Student: The target is a bacterial NIPSNAP domain-containing protein, possibly just one domain of it.

Its sequence is: MITCYLKYVIDPYQLEAFEHYGKLWIPLVEKFGGQHHGYFLPSEGANNIAMAMFTFPSLAAYESYRQQSMSDPECIAAFKLAEDKKFILSYERSFLRPVFGDRDR

The starting minibinder is: GPKYTPEEAYEYLAENYPEFFKELIAALFDEELREKLVEEFKKEHSEEDVKVAKKYLKFMRAMDLH

In silico complex, binder last:
Amino acid sequence: MITCYLKYVIDPYQLEAFEHYGKLWIPLVEKFGGQHHGYFLPSEGANNIAMAMFTFPSLAAYESYRQQSMSDPECIAAFKLAEDKKFILSYERSFLRPVFGDRDR
Amino acid sequence: GPKYTPEEAYEYLAENYPEFFKELIAALFDEELREKLVEEFKKEHSEEDVKVAKKYLKFMRAMDLH
């Protein structure tokens, strides 16, 4: 399993637009076989840093997701929203090996 | 707005040149191969179709947010 970690530098005047973008992407990642762990927006501290994490069975599965997203109308509309509004100023992407705890409590 | 949006470019290529479109997506992580695919496309297709392909190629670069 591989977790994609994204750290976004966002426009602090467009946090609502970024939140909407994140809500669009959670089901889209899941549509292509990922498990989305959520978007994390500024609360206390820095006002312009956000994070997202999602997990795929392998890097090959992540690559397939990326290729499928390039021709999916919902993904294209979400990407266009980000390109038009420019609420993402920059990003860093990392691929991590996840370690999950006991989730059954 | 502009003459061709990313949606218009993607839809046109998917409809009219599905094999070329599939090749571009398969080359998502290979910029040199994408440029070569567009150059080969240019040899056999109209200036207008080449403009649409280049528009989509720019959008592919911008979609590197995930």

What is the site like?

Tutor: The target's site spans helices and strands, with aromatics such as Trp25, Phe79 and Tyr91, nonpolar Met70 and Ile76, and charged Arg66, Lys80, Glu83 and Arg93. Every structure and binding outcome here is computed, not measured.

Student: The start is our first running best. Binder Ala62 grazes target Glu83, while binder Leu65 rests against target Ile88 and Tyr91 and hydrogen-bonds to Tyr8 through its backbone. How would you rate Ala62 to Val with Leu65 to Met?

Tutor: Most likely neutral, by prediction. The mutant has no reliable pose to interpret, and the start stays.

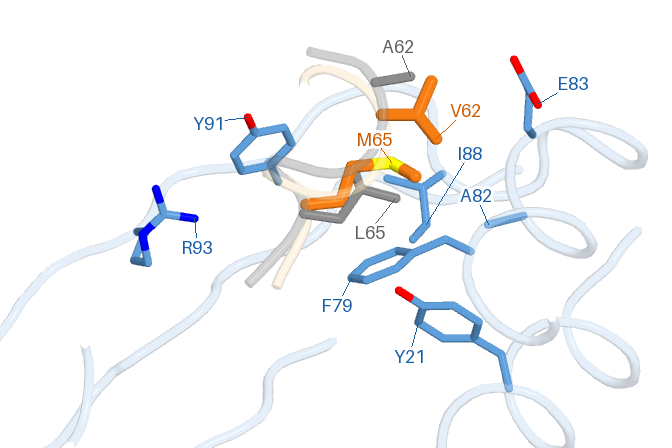
Leu65 to Met and Ala62 to Val, old side chains gray and new orange, with target residues including Glu83, Ile88 and Tyr91 blue. In every panel, a dashed line is a polar contact in that particular model; the description keeps to bonds found in a majority of the models.

Student: Binder Glu35 has no steady contact. Binder His66 nestles among target Tyr21, Trp25, Phe54 and Phe79 and hydrogen-bonds to Tyr39. Is weaker binding predicted for Glu35 to Lys with His66 to Gln?

Tutor: No, comparable binding is predicted, so neither is kept. Lys35 makes no lasting contact, while Gln66 hydrogen-bonds to target Tyr8, Tyr21 and Tyr39, perhaps offsetting lost ring packing.

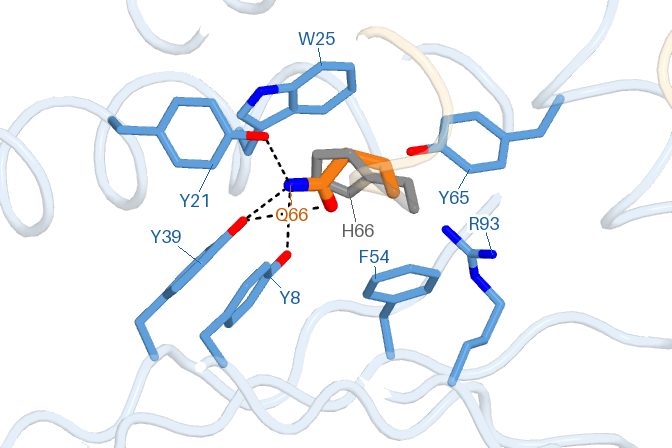
His66 to Gln, with target Tyr8, Tyr21, Trp25 and Tyr39.

Student: Binder Ala26 brushes target Gln67, and binder Leu28 lies against target Arg66, Gln67 and Met70. Would Ala26 to Met with Leu28 to Phe be expected to bind better or worse?

Tutor: Worse, the prediction says. Extra bulk may crowd the target helix, but no dependable pose shows this.

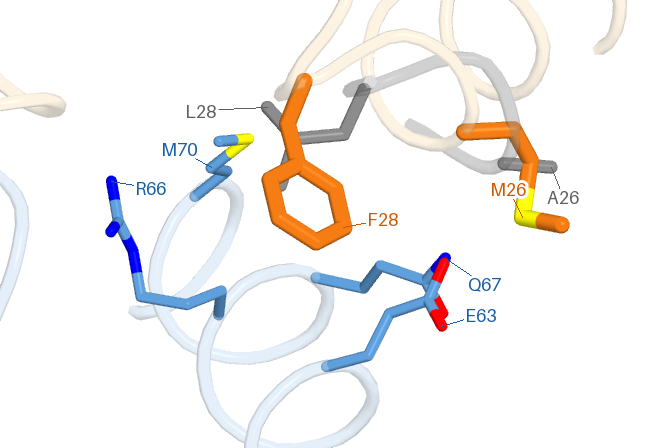
Leu28 to Phe and Ala26 to Met, with target Arg66, Gln67 and Met70.

Student: Binder Ile25 and Met60 both touch target Met70, and Ile25 also meets target Gln67. Does Ile25 to Asp with Met60 to Leu gain or lose predicted affinity?

Tutor: It loses predicted affinity. The pose is uncertain; a charge beside methionine could be costly, though either mutation may be responsible.

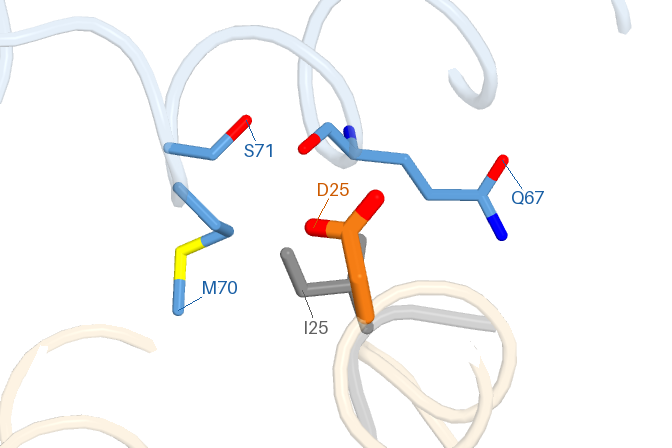
Ile25 to Asp, overlaid on the earlier pose, with target Gln67, Met70 and Ser71.

Student: Binder Glu7 leans on target Ile76 and Lys80. Rate Glu7 to Asp.

Tutor: Most likely harmful to modelled binding. No trustworthy pose emerges, but the charge is unchanged, so shorter reach is a plausible cause.

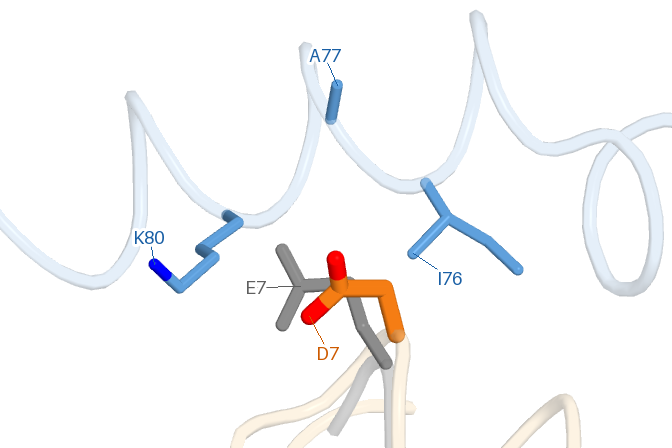
Glu7 to Asp, with target Ile76, Ala77 and Lys80.

Student: Binder Lys55 has no steady partner, and His66 sits in the target's aromatic pocket. Is weaker binding expected from Lys55 to Arg with His66 to Gln?

Tutor: No, better binding is expected, and this becomes the running best. Arg55 forms a salt bridge with target Glu83, and Gln66 again bonds to the three tyrosines. The earlier Gln66 mutant is neutral, which points toward Arg55 without isolating it.

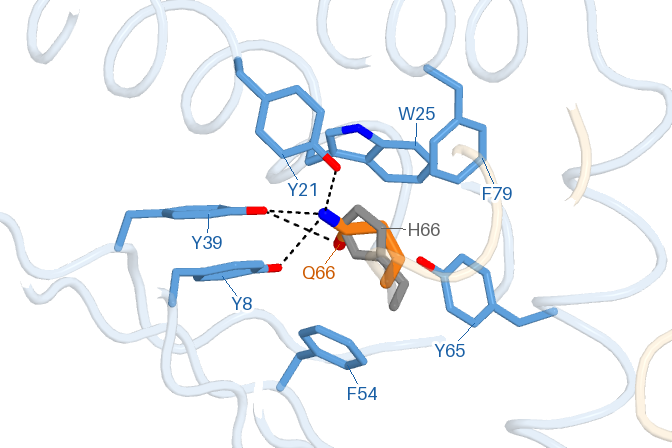
His66 to Gln, with target Tyr8, Tyr21, Tyr39 and Phe79.

Student: Binder Ala62 now rests on target Glu83. Is Ala62 to Arg predicted to bind better or worse?

Tutor: Worse than the running best, as modelled. Arg62 forms a salt bridge with Glu83, but binder Gln66 trades its three tyrosine bonds for one to target Tyr65. The new pairing may unsettle the binder's tail.

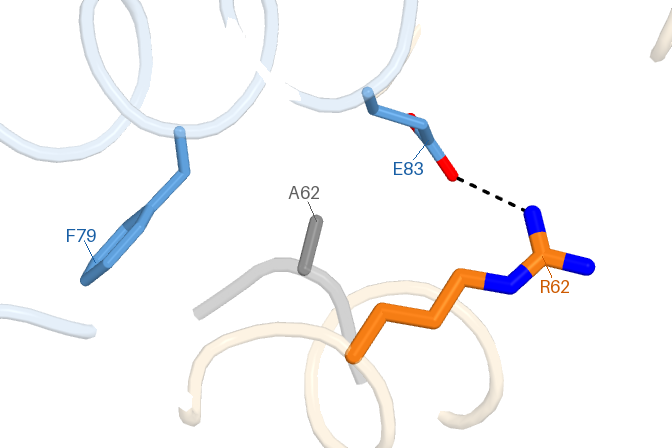
Ala62 to Arg, with target Phe79 and Glu83.

Student: Binder Ala14 lacks a steady contact, and Leu65 still meets target Tyr8, Ile88 and Tyr91. Tell me whether Ala14 to Lys with Leu65 to Met gains or loses modelled affinity.

Tutor: It gains predicted affinity, and both carry forward. Met65 keeps leucine's contacts and Lys14 adds none. Binder Glu7 gains a salt bridge to target Lys80, and binder Gln66 a hydrogen bond to target Trp25, while some contacts with target Ser71 and Ile76 fade. The binder may settle differently, but neither mutation can claim the credit alone.

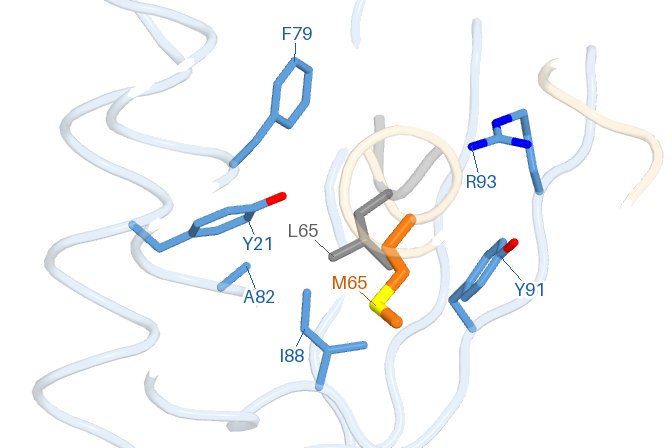
Leu65 to Met, with target Tyr21, Ile88 and Tyr91.

Student: Binder Asp64 hydrogen-bonds to target Tyr91 and forms a salt bridge with Arg93; binder Ala62 touches target Glu83. Rate Ala62 to Val with Asp64 to Met.

Tutor: Very harmful, the prediction suggests. Val62 adds contact with target Phe79, but Met64 makes only backbone bonds. Losing the salt bridge is the likelier cause, since Val62 also appears in a neutral mutant.

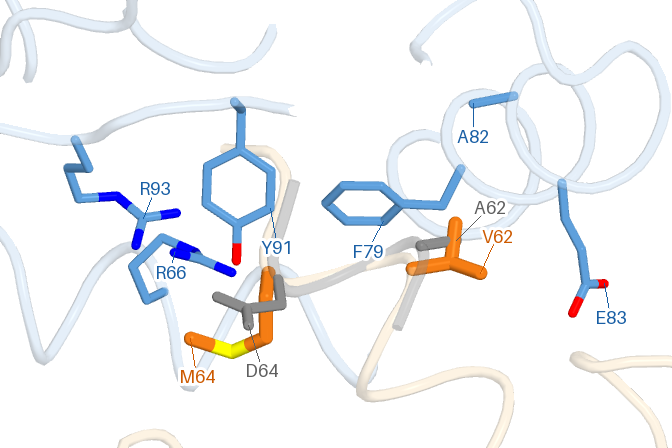
Asp64 to Met and Ala62 to Val, with target Phe79, Glu83, Tyr91 and Arg93.

Student: Binder Tyr10 now only skims target Met70 and Ser71, and binder Glu44 has no stable contact. Would weaker binding be expected from Tyr10 to Val with Glu44 to Lys?

Tutor: Yes, weaker binding is predicted. Val10 touches target Ser71 and Ile76, and Lys44 finds no partner. Binder Glu7 loses its salt bridge, which may contribute.

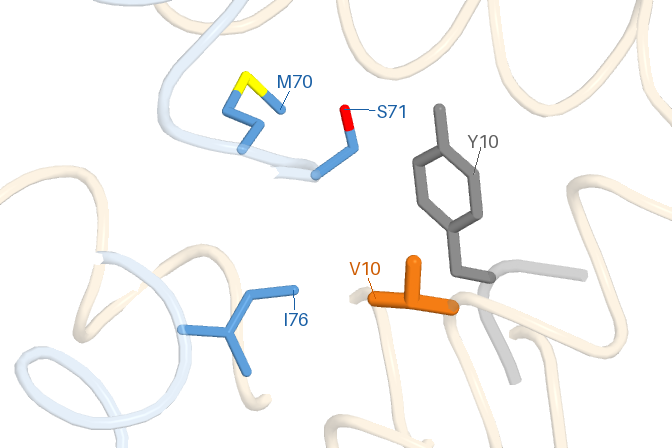
Tyr10 to Val, with target Met70, Ser71 and Ile76.

Student: Binder Ala26 has no steady contact now, while Asp64 holds target Tyr91 and Arg93. Is Ala26 to Lys with Asp64 to Met better or worse?

Tutor: Far worse in predicted binding. Lys26 just grazes target Gln67, and Met64 again gives up the salt bridge to Arg93, the probable cause.

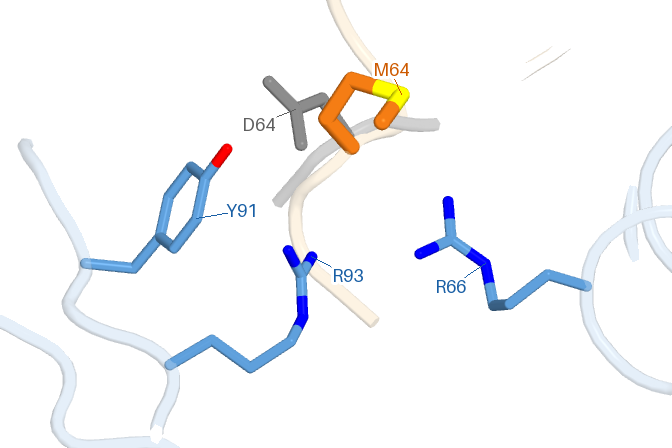
Asp64 to Met, with target Arg66, Tyr91 and Arg93.

Student: Binder Leu28 sits against target Met70, and binder Glu44 remains unengaged. Does Leu28 to Ala with Glu44 to Lys gain or lose predicted affinity?

Tutor: It loses a great deal of computed affinity. Ala28 still reaches Met70, Lys44 contacts nothing steadily, and binder Glu7 loses its salt bridge. Alanine probably buries less surface, though Lys44, present in two mutants predicted to be weaker, may share the blame.

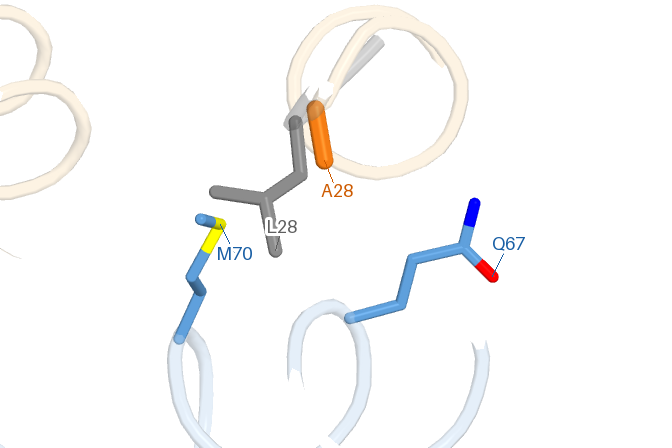
Leu28 to Ala, the old binder overlaid on the new pose, with target Gln67 and Met70.

Student: Rate Ala26 to Lys alone, at that binder position without a steady partner.

Tutor: Most likely beneficial, by prediction, and it joins the running best. Lys26 has no steady partner either, so contacts don't explain the gain. It does implicate Asp64 to Met in their joint loss.

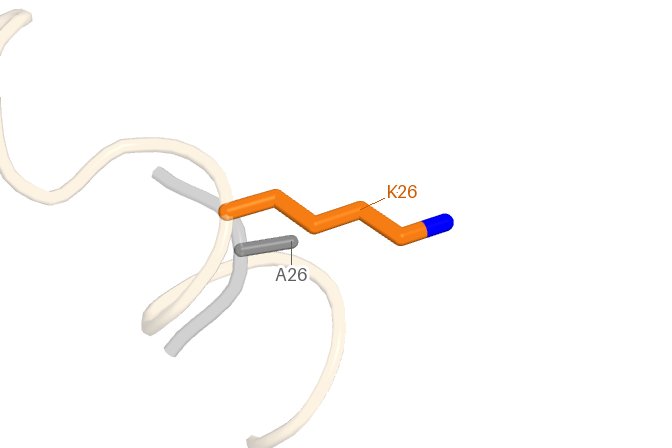
Ala26 to Lys, with no target residue near enough to draw.

Student: Binder Phe29 lies against target Tyr62, Arg66 and Arg93. Is weaker binding predicted for Phe29 to Asp?

Tutor: No, better binding is predicted, and Asp29 is kept. It hydrogen-bonds to Tyr62 and forms salt bridges with both arginines. A carboxylate seems to suit this positive patch better than a ring does.

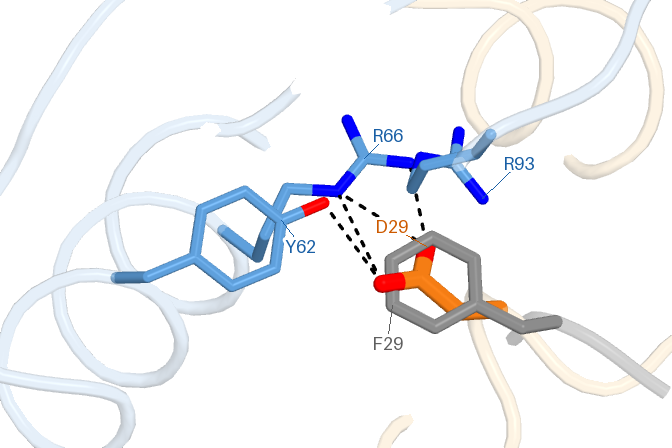
Phe29 to Asp, with target Tyr62, Arg66 and Arg93.

Student: Binder Asp29 holds that patch, and Gln66 hydrogen-bonds to target Tyr21, Trp25 and Tyr39. Would a mutant reverting both, Asp29 to Phe and Gln66 to His, be expected to bind better or worse?

Tutor: Worse, as computed. Phe29 replaces the salt bridges with packing, and His66 bonds to target Tyr65 instead of those three residues. Losing Asp29 could suffice, so histidine's share is unclear.

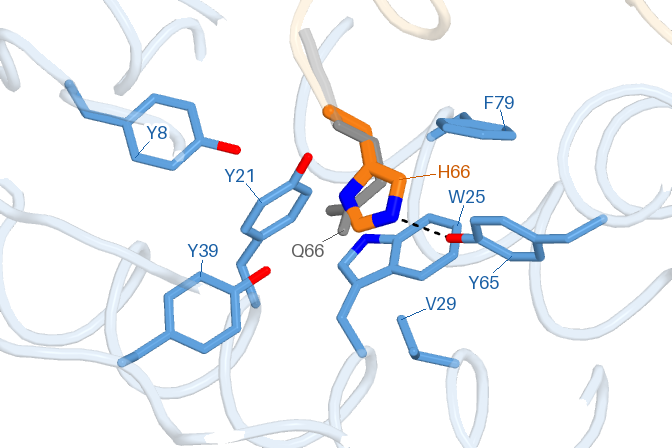
Gln66 to His, with target Tyr21, Trp25, Tyr39 and Tyr65.

Student: Binder Phe59 presses on target Phe79 and Lys80, and binder Asp64 engages target Arg66, Tyr91 and Arg93. Tell me whether Phe59 to Met with Asp64 to Gln gains or loses computed affinity.

Tutor: Predicted affinity falls sharply. Met59 touches target Ile76 instead, and Gln64 hydrogen-bonds to Arg66 but cannot form a salt bridge. Both the lost ring and the lost charge may matter.

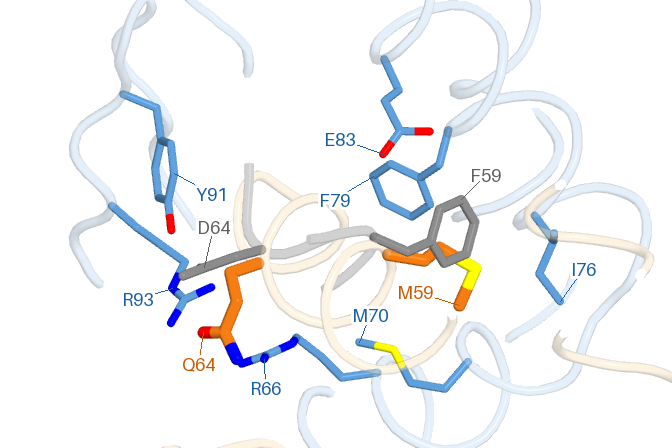
Asp64 to Gln and Phe59 to Met, with target Arg66, Ile76, Phe79 and Arg93.

Student: Binder Lys58 brushes target Glu83, while binder Phe59 covers target Phe79 and Lys80. Rate Lys58 to Thr with Phe59 to Lys.

Tutor: It is expected to be very harmful. No reliable pose is available, but lysine at 59 would replace aromatic packing with a like charge near target Lys80. Thr58 may contribute too.

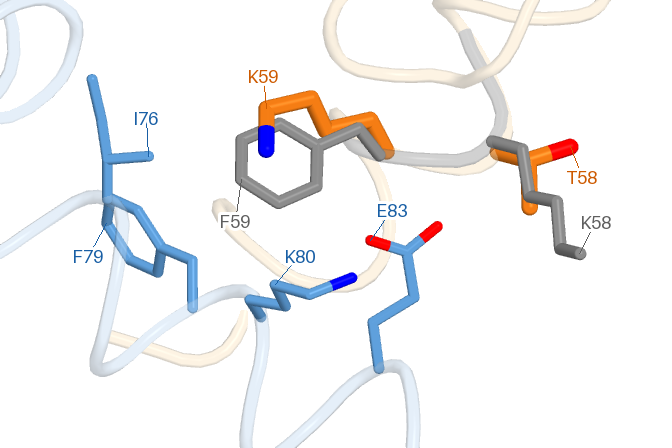
Phe59 to Lys and Lys58 to Thr, with target Phe79, Lys80 and Glu83.

Student: Binder Glu7 touches target Ile76 and pairs with Lys80, and binder Gln66 bonds within the aromatic pocket. Is weaker binding expected from Glu7 to Ile with Gln66 to Glu?

Tutor: Yes, far weaker binding is predicted. The pose is unresolved, but isoleucine cannot keep the salt bridge, and burying glutamate among aromatics could be costly.

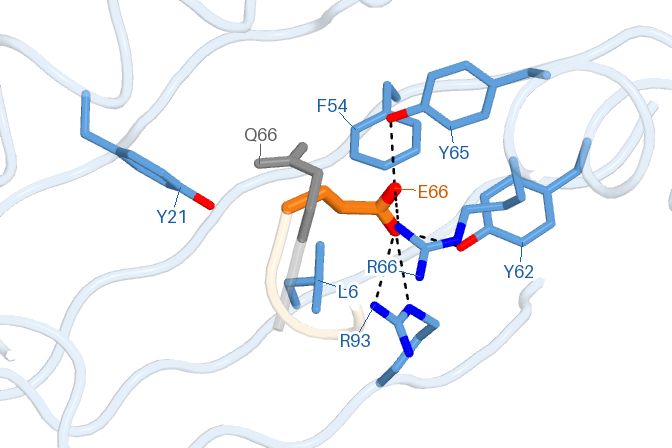
Gln66 to Glu, with target Tyr21, Phe54, Tyr62 and Arg66.

Student: Binder Ile25 contacts target Gln67 and Met70, and binder Met65 meets target Tyr8, Ile88 and Tyr91. Is Ile25 to Leu with Met65 to Ser expected to bind better or worse?

Tutor: Far worse, by prediction. Leu25 keeps Met70 but loses the backbone bond to Gln67. Ser65 retains methionine's partners, yet probably fills that nonpolar space poorly. The two effects can't be separated.

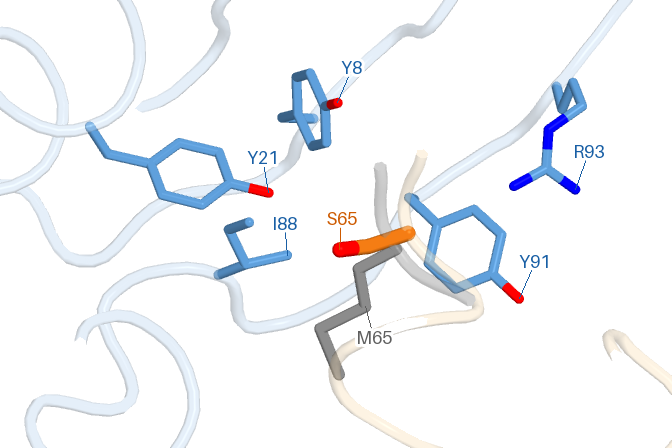
Met65 to Ser, with target Tyr8, Ile88 and Tyr91.

Student: Which design is best overall?

Tutor: The one carrying Ala14 to Lys, Ala26 to Lys, Phe29 to Asp, Lys55 to Arg, Leu65 to Met and His66 to Gln. It is predicted to bind far better than the start, with a confidently modelled interface.

Its sequence is: GPKYTPEEAYEYLKENYPEFFKELIKALDDEELREKLVEEFKKEHSEEDVKVAKRYLKFMRAMDMQ

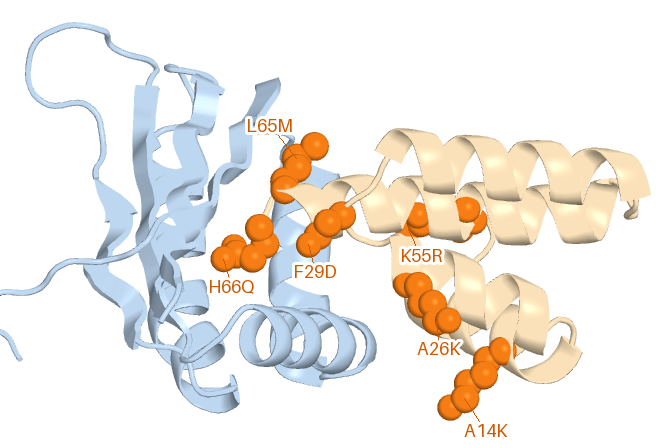
The final complex, target pale blue and binder pale orange, with side chains changed from the start as orange spheres.

Student: What does this target want from a binder?

Tutor: The predictions favor aspartates at binder positions 29 and 64, facing the target's Arg66 and Arg93 patch. They also favor long charged side chains at 7 and 55: glutamate for target Lys80 and, less certainly, arginine for target Glu83. Lysine at 26 helps for reasons the contacts leave open.

On the less direct evidence of paired mutations, they favor isoleucine at 25 and leucine at 28 against target Met70, phenylalanine at 59 against target Phe79, a sizeable nonpolar residue at 65 against target Ile88 and Tyr91, and neutral, hydrogen-bonding glutamine at 66 in the aromatic pocket.

They argue against removing the charge at 64, shortening 7, shrinking 28 or 65, and putting aspartate at 25, lysine at 59 or glutamate at 66. They also disfavor arginine at 62, whose new salt bridge comes with lost hydrogen bonds in the pocket.